Interviewer: The target is a HigA2-like helix-turn-helix domain-containing protein from Hyphomicrobiales: MKKPTSTKSSGNVFADLGLPNADEHLIKAEIVLGIAARIKSKGLTQAQASKLIGLAQPDVSKLLRGQFGGYSYERLFGFLVALGERVKIEVSDAKTKKQARVELEMS

The starting binder is a nanobody: QLQLVESGGGLVQAGGSLRLSCTASGSTYLYGWFRQGPGKEREFVAVIFWLLDVTYYVDSVKGRFTISRDNAKNTLYLQMNSLKSEDTAVYYCAANGPRRIGNYYYWGKGTRVTVSS

Folding the sequences together gives this model.
């Protein structure tokens, strides 16, 4: 066995954990990882990030510790934009792909 | 190319402890431990999000296993306490692929843990 792929991961760690709405949770997790990476790359403290994105510092801390399920995509994208990210939404025909889905690709 | 090398497996009596290590040749976003018992499918054990200091565990190991990371040594750990015969498996370290956290792409070759009664 070259790679241990006999236990087929769904491609979604939250689905593997049995969480409800795992696909949505994964997309939000990817956005939050982007937020965390941007905060780190800009050298911001959580207090500085709090002021920039308009979210109270305790809530920034909770967000970065994985408590993001209650945030809408709109709010999370807003945090990315406030941190200087450009969010571009492309919609295309998924027939040539396996299944339609939302994807996040960070530079 | 990310390479993962596990160590620390062995024979241990039920109730005992082992600490597994996984040294990574680079950094990425999501690391995890999986295991495959005799005649069973590989199952998720624990995951850690590198930047978020967030961990998740399969229910059967909660309270007994602890995943952690030493950033300076680029090493992932699994502390396994109160071991049971059901924990007998080959344990694999895994990490996400280059662009997404969706799939575990990089895998170690595994380290064997045998829990005897």
């Amino acid at each position: 066995m070259k790679k241990p792929t006999s236990t087929k991961s769904s491609g979604n760690v939250f689905a593997d954990l049995g969480l409800p709405n795992a696909d949505e949770h994964l997309i939000k997790a990817e956005i939050v990882l982007g937020i965390a990476a941007r905060i780190k790359s800009k050298g911001l403290t959580q207090a500085q990030a709090s002021k920039l994105i308009g979210l109270a510092q305790p809530d920034v801390s909770k967000l970065l510790r994985g408590q993001f399920g209650g945030y809408s995509y709109e709010r999370l994208f807003g945090f990315l934009v406030a941190l200087g990210e450009r969010v571009k939404i492309e919609v295309s025909d998924a027939k040539t792909k396996k299944q339609a889905r939302v994807e996040l690709e960070m530079s | 190319q990310l390479q993962l090398v596990e160590s620390g497996g062995g024979l241990v009596q039920a109730g005992g402890s082992l600490r597994l290590s996984c040294t990574a040749s680079g950094s990425t976003y999501l690391y995890g431990w999986f295991r495959q018992g005799p005649g069973k499918e590989r199952e998720f054990v624990a995951v850690i999000f590198w930047l978020l200091d967030v961990t998740y565990y399969v229910d059967s190991v909660k309270g007994r296993f602890t995943i952690s990371r030493d950033n300076a040594k680029n090493t992932l750990y699994l502390q396994m306490n109160s071991l049971k015969s059901e924990d007998t498996a080959v344990y694999y370290c895994a990490a996400n692929g280059p662009r997404r956290i969706g799939n575990y792409y990089y895998w170690g070759k595994g380290t064997r843990v045998t829990v005897s009664s």

With each chain numbered sequentially, rather than by an antibody scheme, where do they meet?

Designer: Mostly along the target's helices. Binder F44, F49 and Y56 cover target F14 and L17, while binder F49, L52 and I101 gather around target L33. Binder R99 forms a salt bridge with E105 in a target loop. All structures and binding effects here are model predictions, not experimental findings.

Interviewer: The starting design is the current lead. Will L51S+I101L+Y104P let it engage the target more strongly?

Designer: No, less strongly, the model predicts. In the lead, L51 rests on target A37, I101 covers target L26, E30 and L33, and Y104 grazes target V13. The mutant has no reliable placement, and no single edit can be blamed.

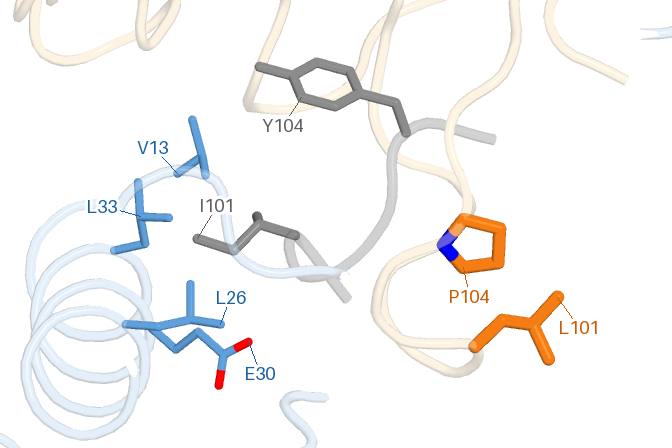
I101L and Y104P are laid onto the earlier pose near target V13, L26, E30 and L33, with old side chains gray, new ones orange and target residues blue. Only one of the repeated predictions is pictured each time, with dashes for its possible hydrogen bonds; the text counts only contacts that most of the models share.

Interviewer: Suppose Y56F+G102H+Y104L goes in. What happens to binding?

Designer: Predicted binding decreases, and the pose is uncertain. Y56, which lies against target F14 and L17, loses its hydroxyl. G102, whose backbone hydrogen-bonds to that of target N12, gains a side chain that might crowd the spot. Neither effect can be separated from Y104L.

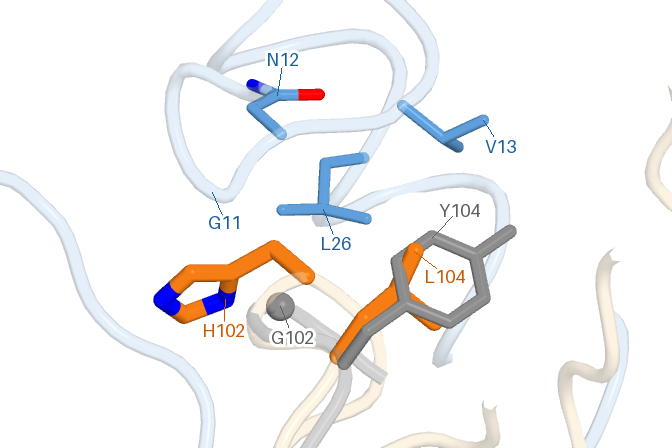
G102H and Y104L appear with target G11, N12, V13 and L26.

Interviewer: Can Y56R+N103F+Y104R out-bind the current lead?

Designer: No, it is predicted to fall short, with no dependable pose. Binder N103 and Y104 only brush the target, whereas Y56 meets a hydrophobic patch. A charge there may be unwelcome, though any of the edits could contribute.

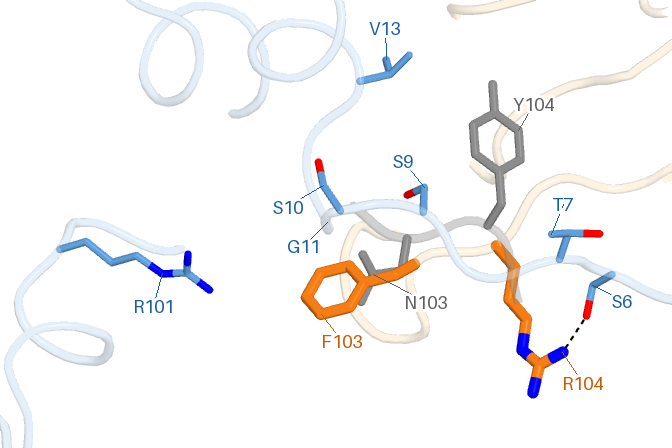
N103F and Y104R are shown near target S9, G11, V13 and R101.

Interviewer: Is F49L an upgrade?

Designer: More of a sidegrade, by prediction, so it isn't kept. F49 contacts target F14 and L33, while the smaller leucine just reaches L33. New packing of binder F44 on target V13 and binder I101 on target A29 may compensate.

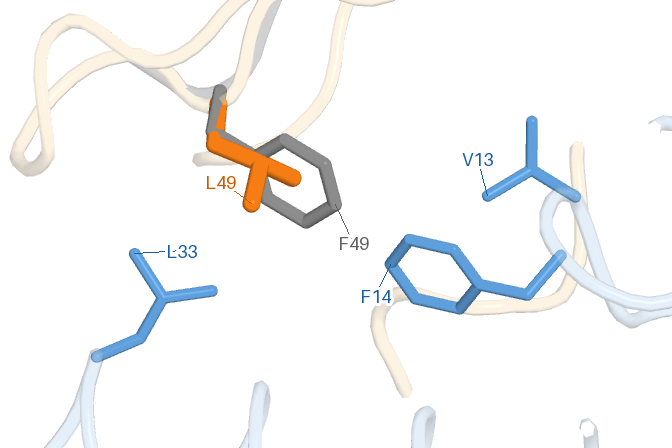
F49L is shown with target V13, F14 and L33.

Interviewer: Will F49V make the binder engage more strongly?

Designer: No, it is expected to engage less strongly, and its placement is unresolved. Valine is shorter than leucine and branches nearer the backbone, so it may miss the surface around target L33 that phenylalanine and leucine can reach.

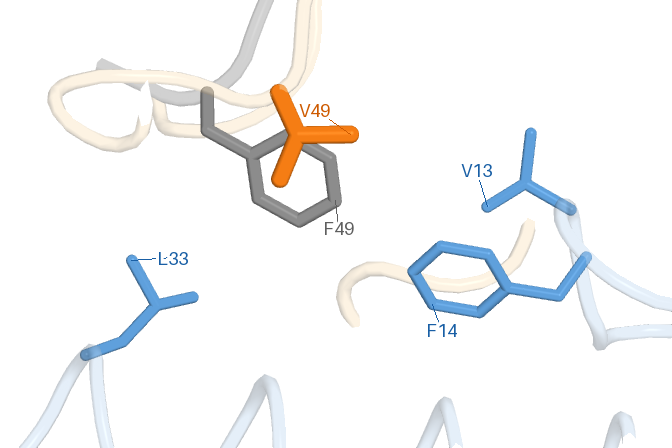
F49V is shown with target V13, F14 and L33.

Interviewer: What happens to binding with Y29E?

Designer: Computed binding stays put, and so does the lead. Y29 has no consistent target contact, and glutamate only skims target L33, so the interface changes little.

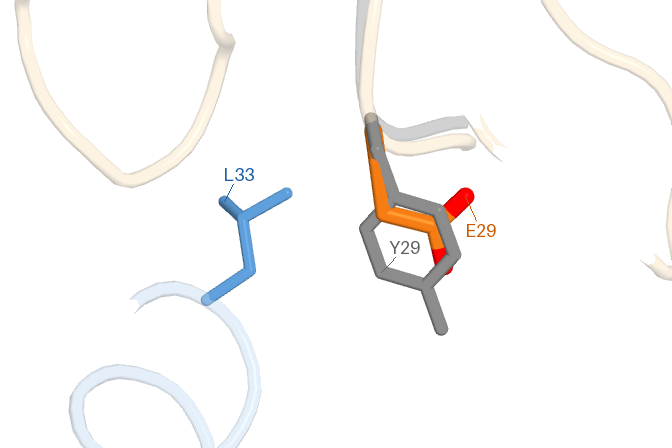
Y29E appears beside target L33.

Interviewer: Can P98S+N103S+Y104P out-bind the current lead?

Designer: No, it falls short in the model, without a clear pose. The original residues touch the target lightly at most, so their contacts don't explain this. Removing one proline and adding another might reshape the binder's loop.

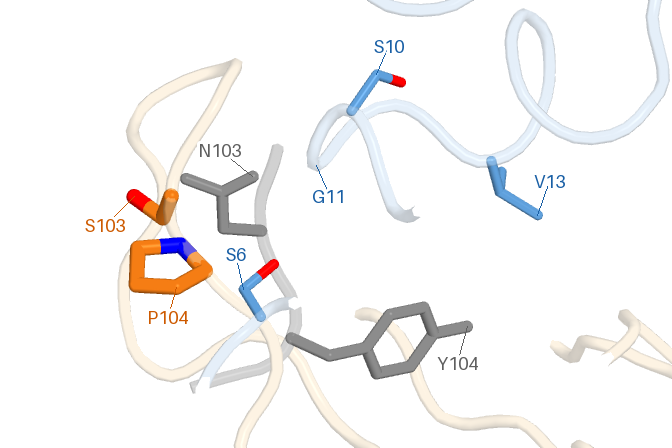
N103S and Y104P appear with target S6, S10, G11 and V13.

Interviewer: Is V54A an upgrade?

Designer: No, a predicted sidegrade, and it is left out. V54 leans on target R65, which alanine hardly reaches. That packing seems to contribute little in this design.

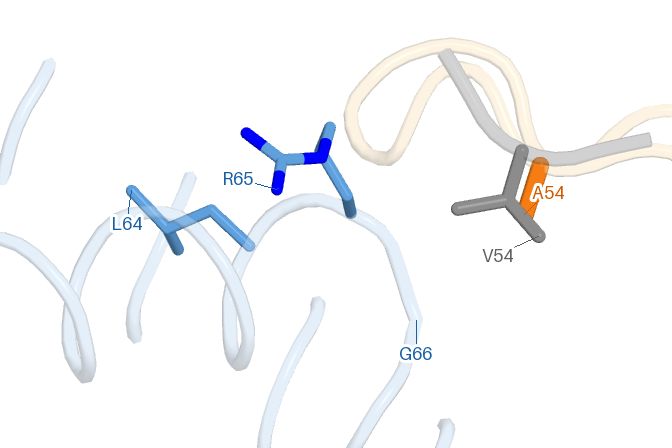
V54A is shown with target L64, R65 and G66.

Interviewer: Will Y56D strengthen engagement?

Designer: No, modelled engagement weakens, and no trustworthy pose emerges. The ring against target F14 and L17 gives way to a short, charged side chain, which probably covers that patch poorly and is costly to bury.

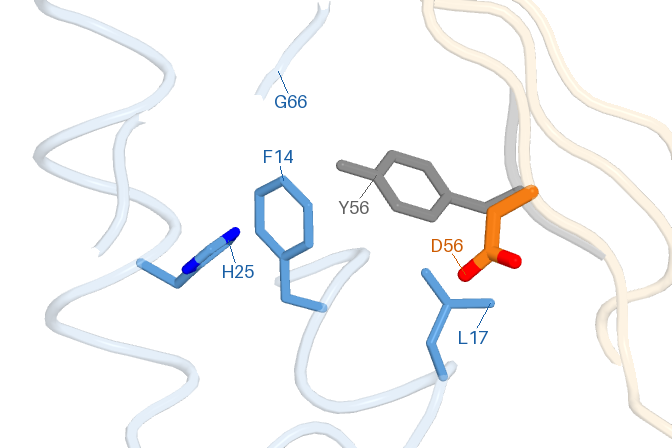
Y56D is laid onto the earlier pose near target F14, L17, H25 and G66.

Interviewer: Suppose Y29E+F49L+Y104P is introduced. What happens to binding?

Designer: Predicted binding increases greatly, and this mutant becomes the current lead. Binder E29 and L49 both pack against target L33, and P104 grazes target S9 where tyrosine grazed V13. Binder F44, L51 and Y56 gain packing on target V13, A36 and L19, respectively, although G102 loses its backbone bond to target N12.

Y29E and F49L each tie alone, and Y104P also appears in losing mutants, so the credit belongs to the combination. Together, the edits may let the binder settle more snugly against the helices.

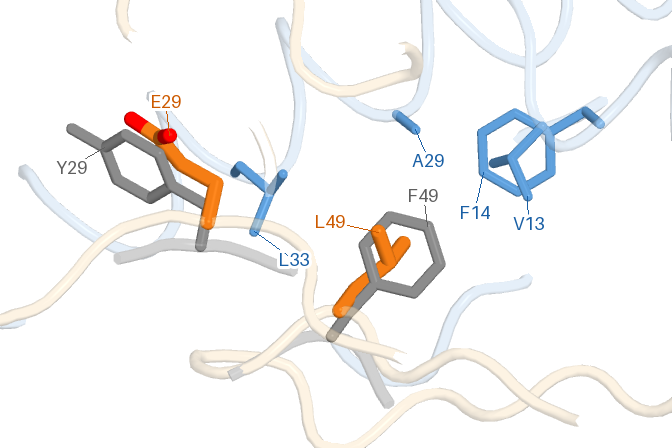
F49L and Y29E appear with target V13, F14, A29 and L33.

Interviewer: Can a mutant adding Y56L out-bind this lead?

Designer: No, it is predicted to fall far short, with no reliable pose. In the lead, Y56 nestles among target F14, L17, L19 and H25 and hydrogen-bonds to H25. Leucine has neither ring nor hydroxyl, which suggests that hydrophobicity alone is insufficient.

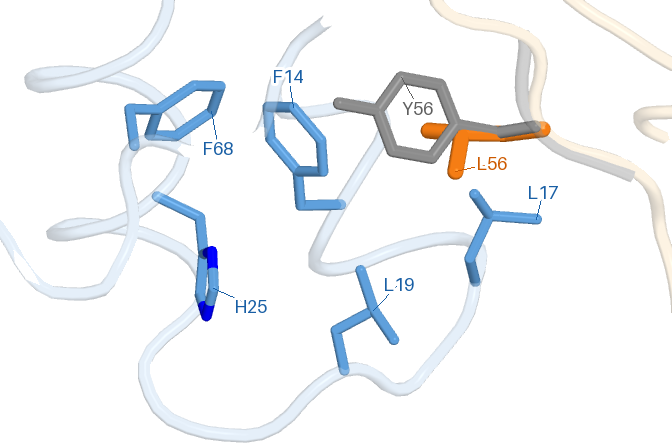
Y56L is shown with target F14, L17, L19 and H25.

Interviewer: Is L51F an upgrade?

Designer: No, a large predicted downgrade, and the pose becomes uncertain. L51 fits against target A36 and A37. Such small residues allow a close approach to the helix, perhaps leaving no room for a rigid ring.

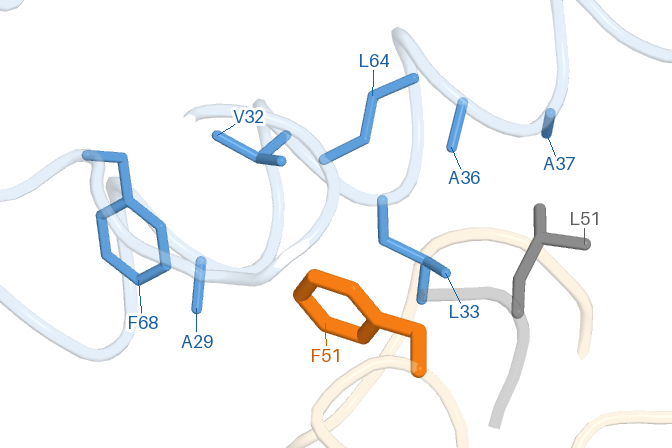
L51F is shown with target V32, L33, A36 and A37.

Interviewer: Will G97V+I101L+N103S let the binder engage more strongly?

Designer: No, less strongly in the model. Binder position 97 still has no steady contact. L101 adds packing on target L33 and a backbone hydrogen bond to target E30, while S103 gains a backbone bond to target G11. Binder R100 also escapes the like charge of target R101. However, the pose shifts and G102 loses the backbone bond it makes to target V13 in the lead, which may outweigh those gains.

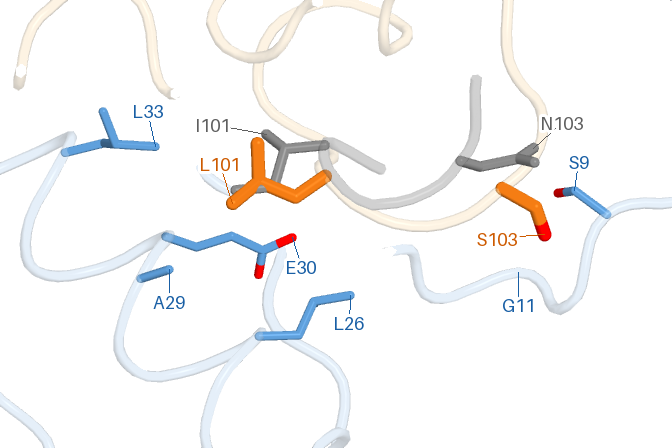
I101L and N103S appear with target G11, L26, A29, E30 and L33.

Interviewer: And if R99G is introduced, what happens to binding?

Designer: Predicted binding increases, so R99G joins the current lead. The starting salt bridge is already absent before this edit, with the arginine merely brushing target L104. Glycine lightly touches target E30, L104, E105 and M106. Those faint contacts explain little, but shedding bulk or charge, or freeing the backbone, may help.

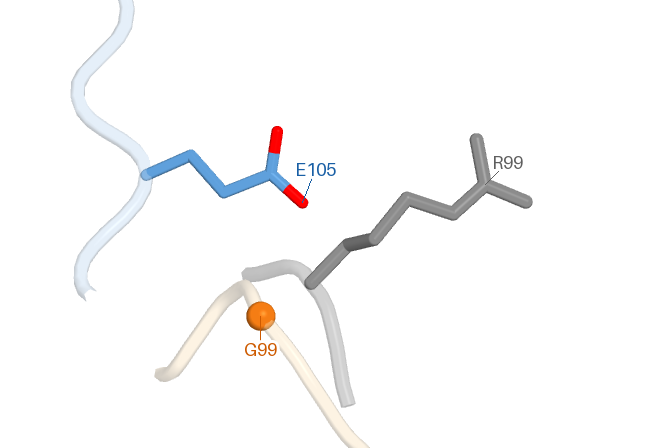
R99G appears beside target E105.

Interviewer: Can L51F+V54L+Y56H out-bind that lead?

Designer: No, it falls far short in the prediction and lacks a clear pose. L51F is harmful alone in the previous lead, Y56H replaces the tyrosine bonded to target H25, and V54L adds bulk against target R65 and G66. Their shares of the loss are unknown.

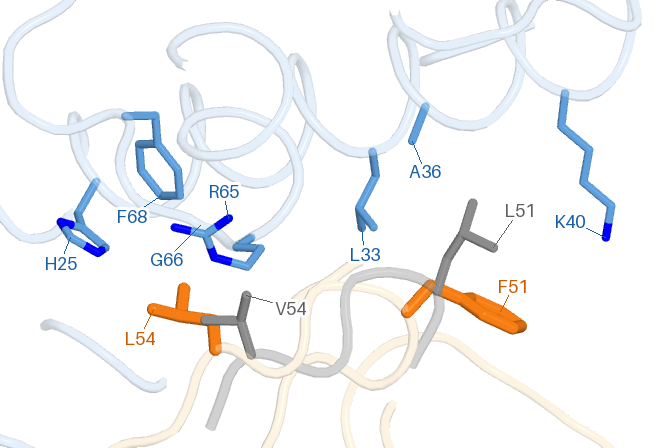
L51F and V54L appear with target L33, A36, R65 and G66.

Interviewer: Is L49W+Y56L+N103K an upgrade?

Designer: No, a steep computed downgrade, with unresolved placement. Y56L might suffice, given its effect alone. Tryptophan could also crowd target L33, and lysine puts a long, charged side chain where N103 meets target G11.

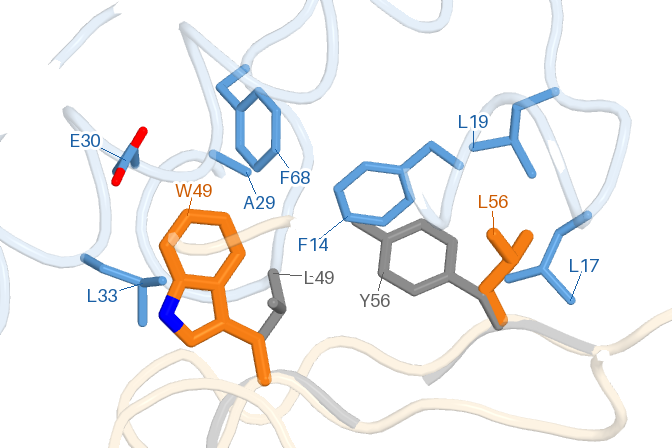
Y56L and L49W are laid onto the earlier pose near target F14, L17, L19 and L33.

Interviewer: Will R100K make engagement stronger?

Designer: No, it is predicted to be about as strong, so the lead stands. Binder R100 sits near the like charge of target R101, whereas lysine forms a salt bridge with target E103. Binder I101 gains a backbone hydrogen bond to target E30, but binder E41 loses packing on target K8. The better charge pairing brings no clear net benefit.

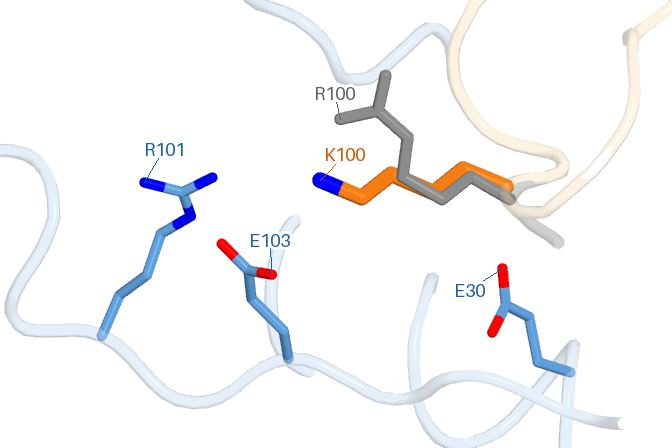
R100K is shown with target E30, R101 and E103.

Interviewer: Which design is best overall?

Designer: Y29E+F49L+R99G+Y104P, which has a confidently modelled interface and is predicted to bind far better than the start: QLQLVESGGGLVQAGGSLRLSCTASGSTELYGWFRQGPGKEREFVAVILWLLDVTYYVDSVKGRFTISRDNAKNTLYLQMNSLKSEDTAVYYCAANGPGRIGNPYYWGKGTRVTVSS

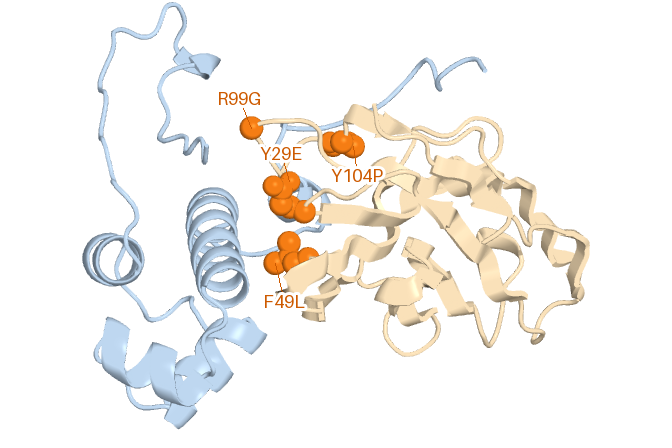
The whole complex shows the target in pale blue, the binder in pale orange and the side chains that differ from the start as orange spheres.

Interviewer: What does this target want from a binder?

Designer: The predictions favor closely fitted hydrophobic side chains on its helices. Binder position 56 suits tyrosine, with its ring against target F14 and L19 and a hydrogen bond to target H25. Position 51 suits leucine against target A36 and A37, and position 49 takes leucine or phenylalanine against target L33. Binder L30, F44, V47, L52 and I101 extend that surface, while the backbone of G102 bonds to target V13.

They also favor E29, L49 and P104 together in the binder, with glycine at 99 in that setting. They argue against aspartate or leucine at 56, phenylalanine at 51 and valine at 49, and against counting on extra salt bridges or hydrogen bonds when the surrounding fit changes.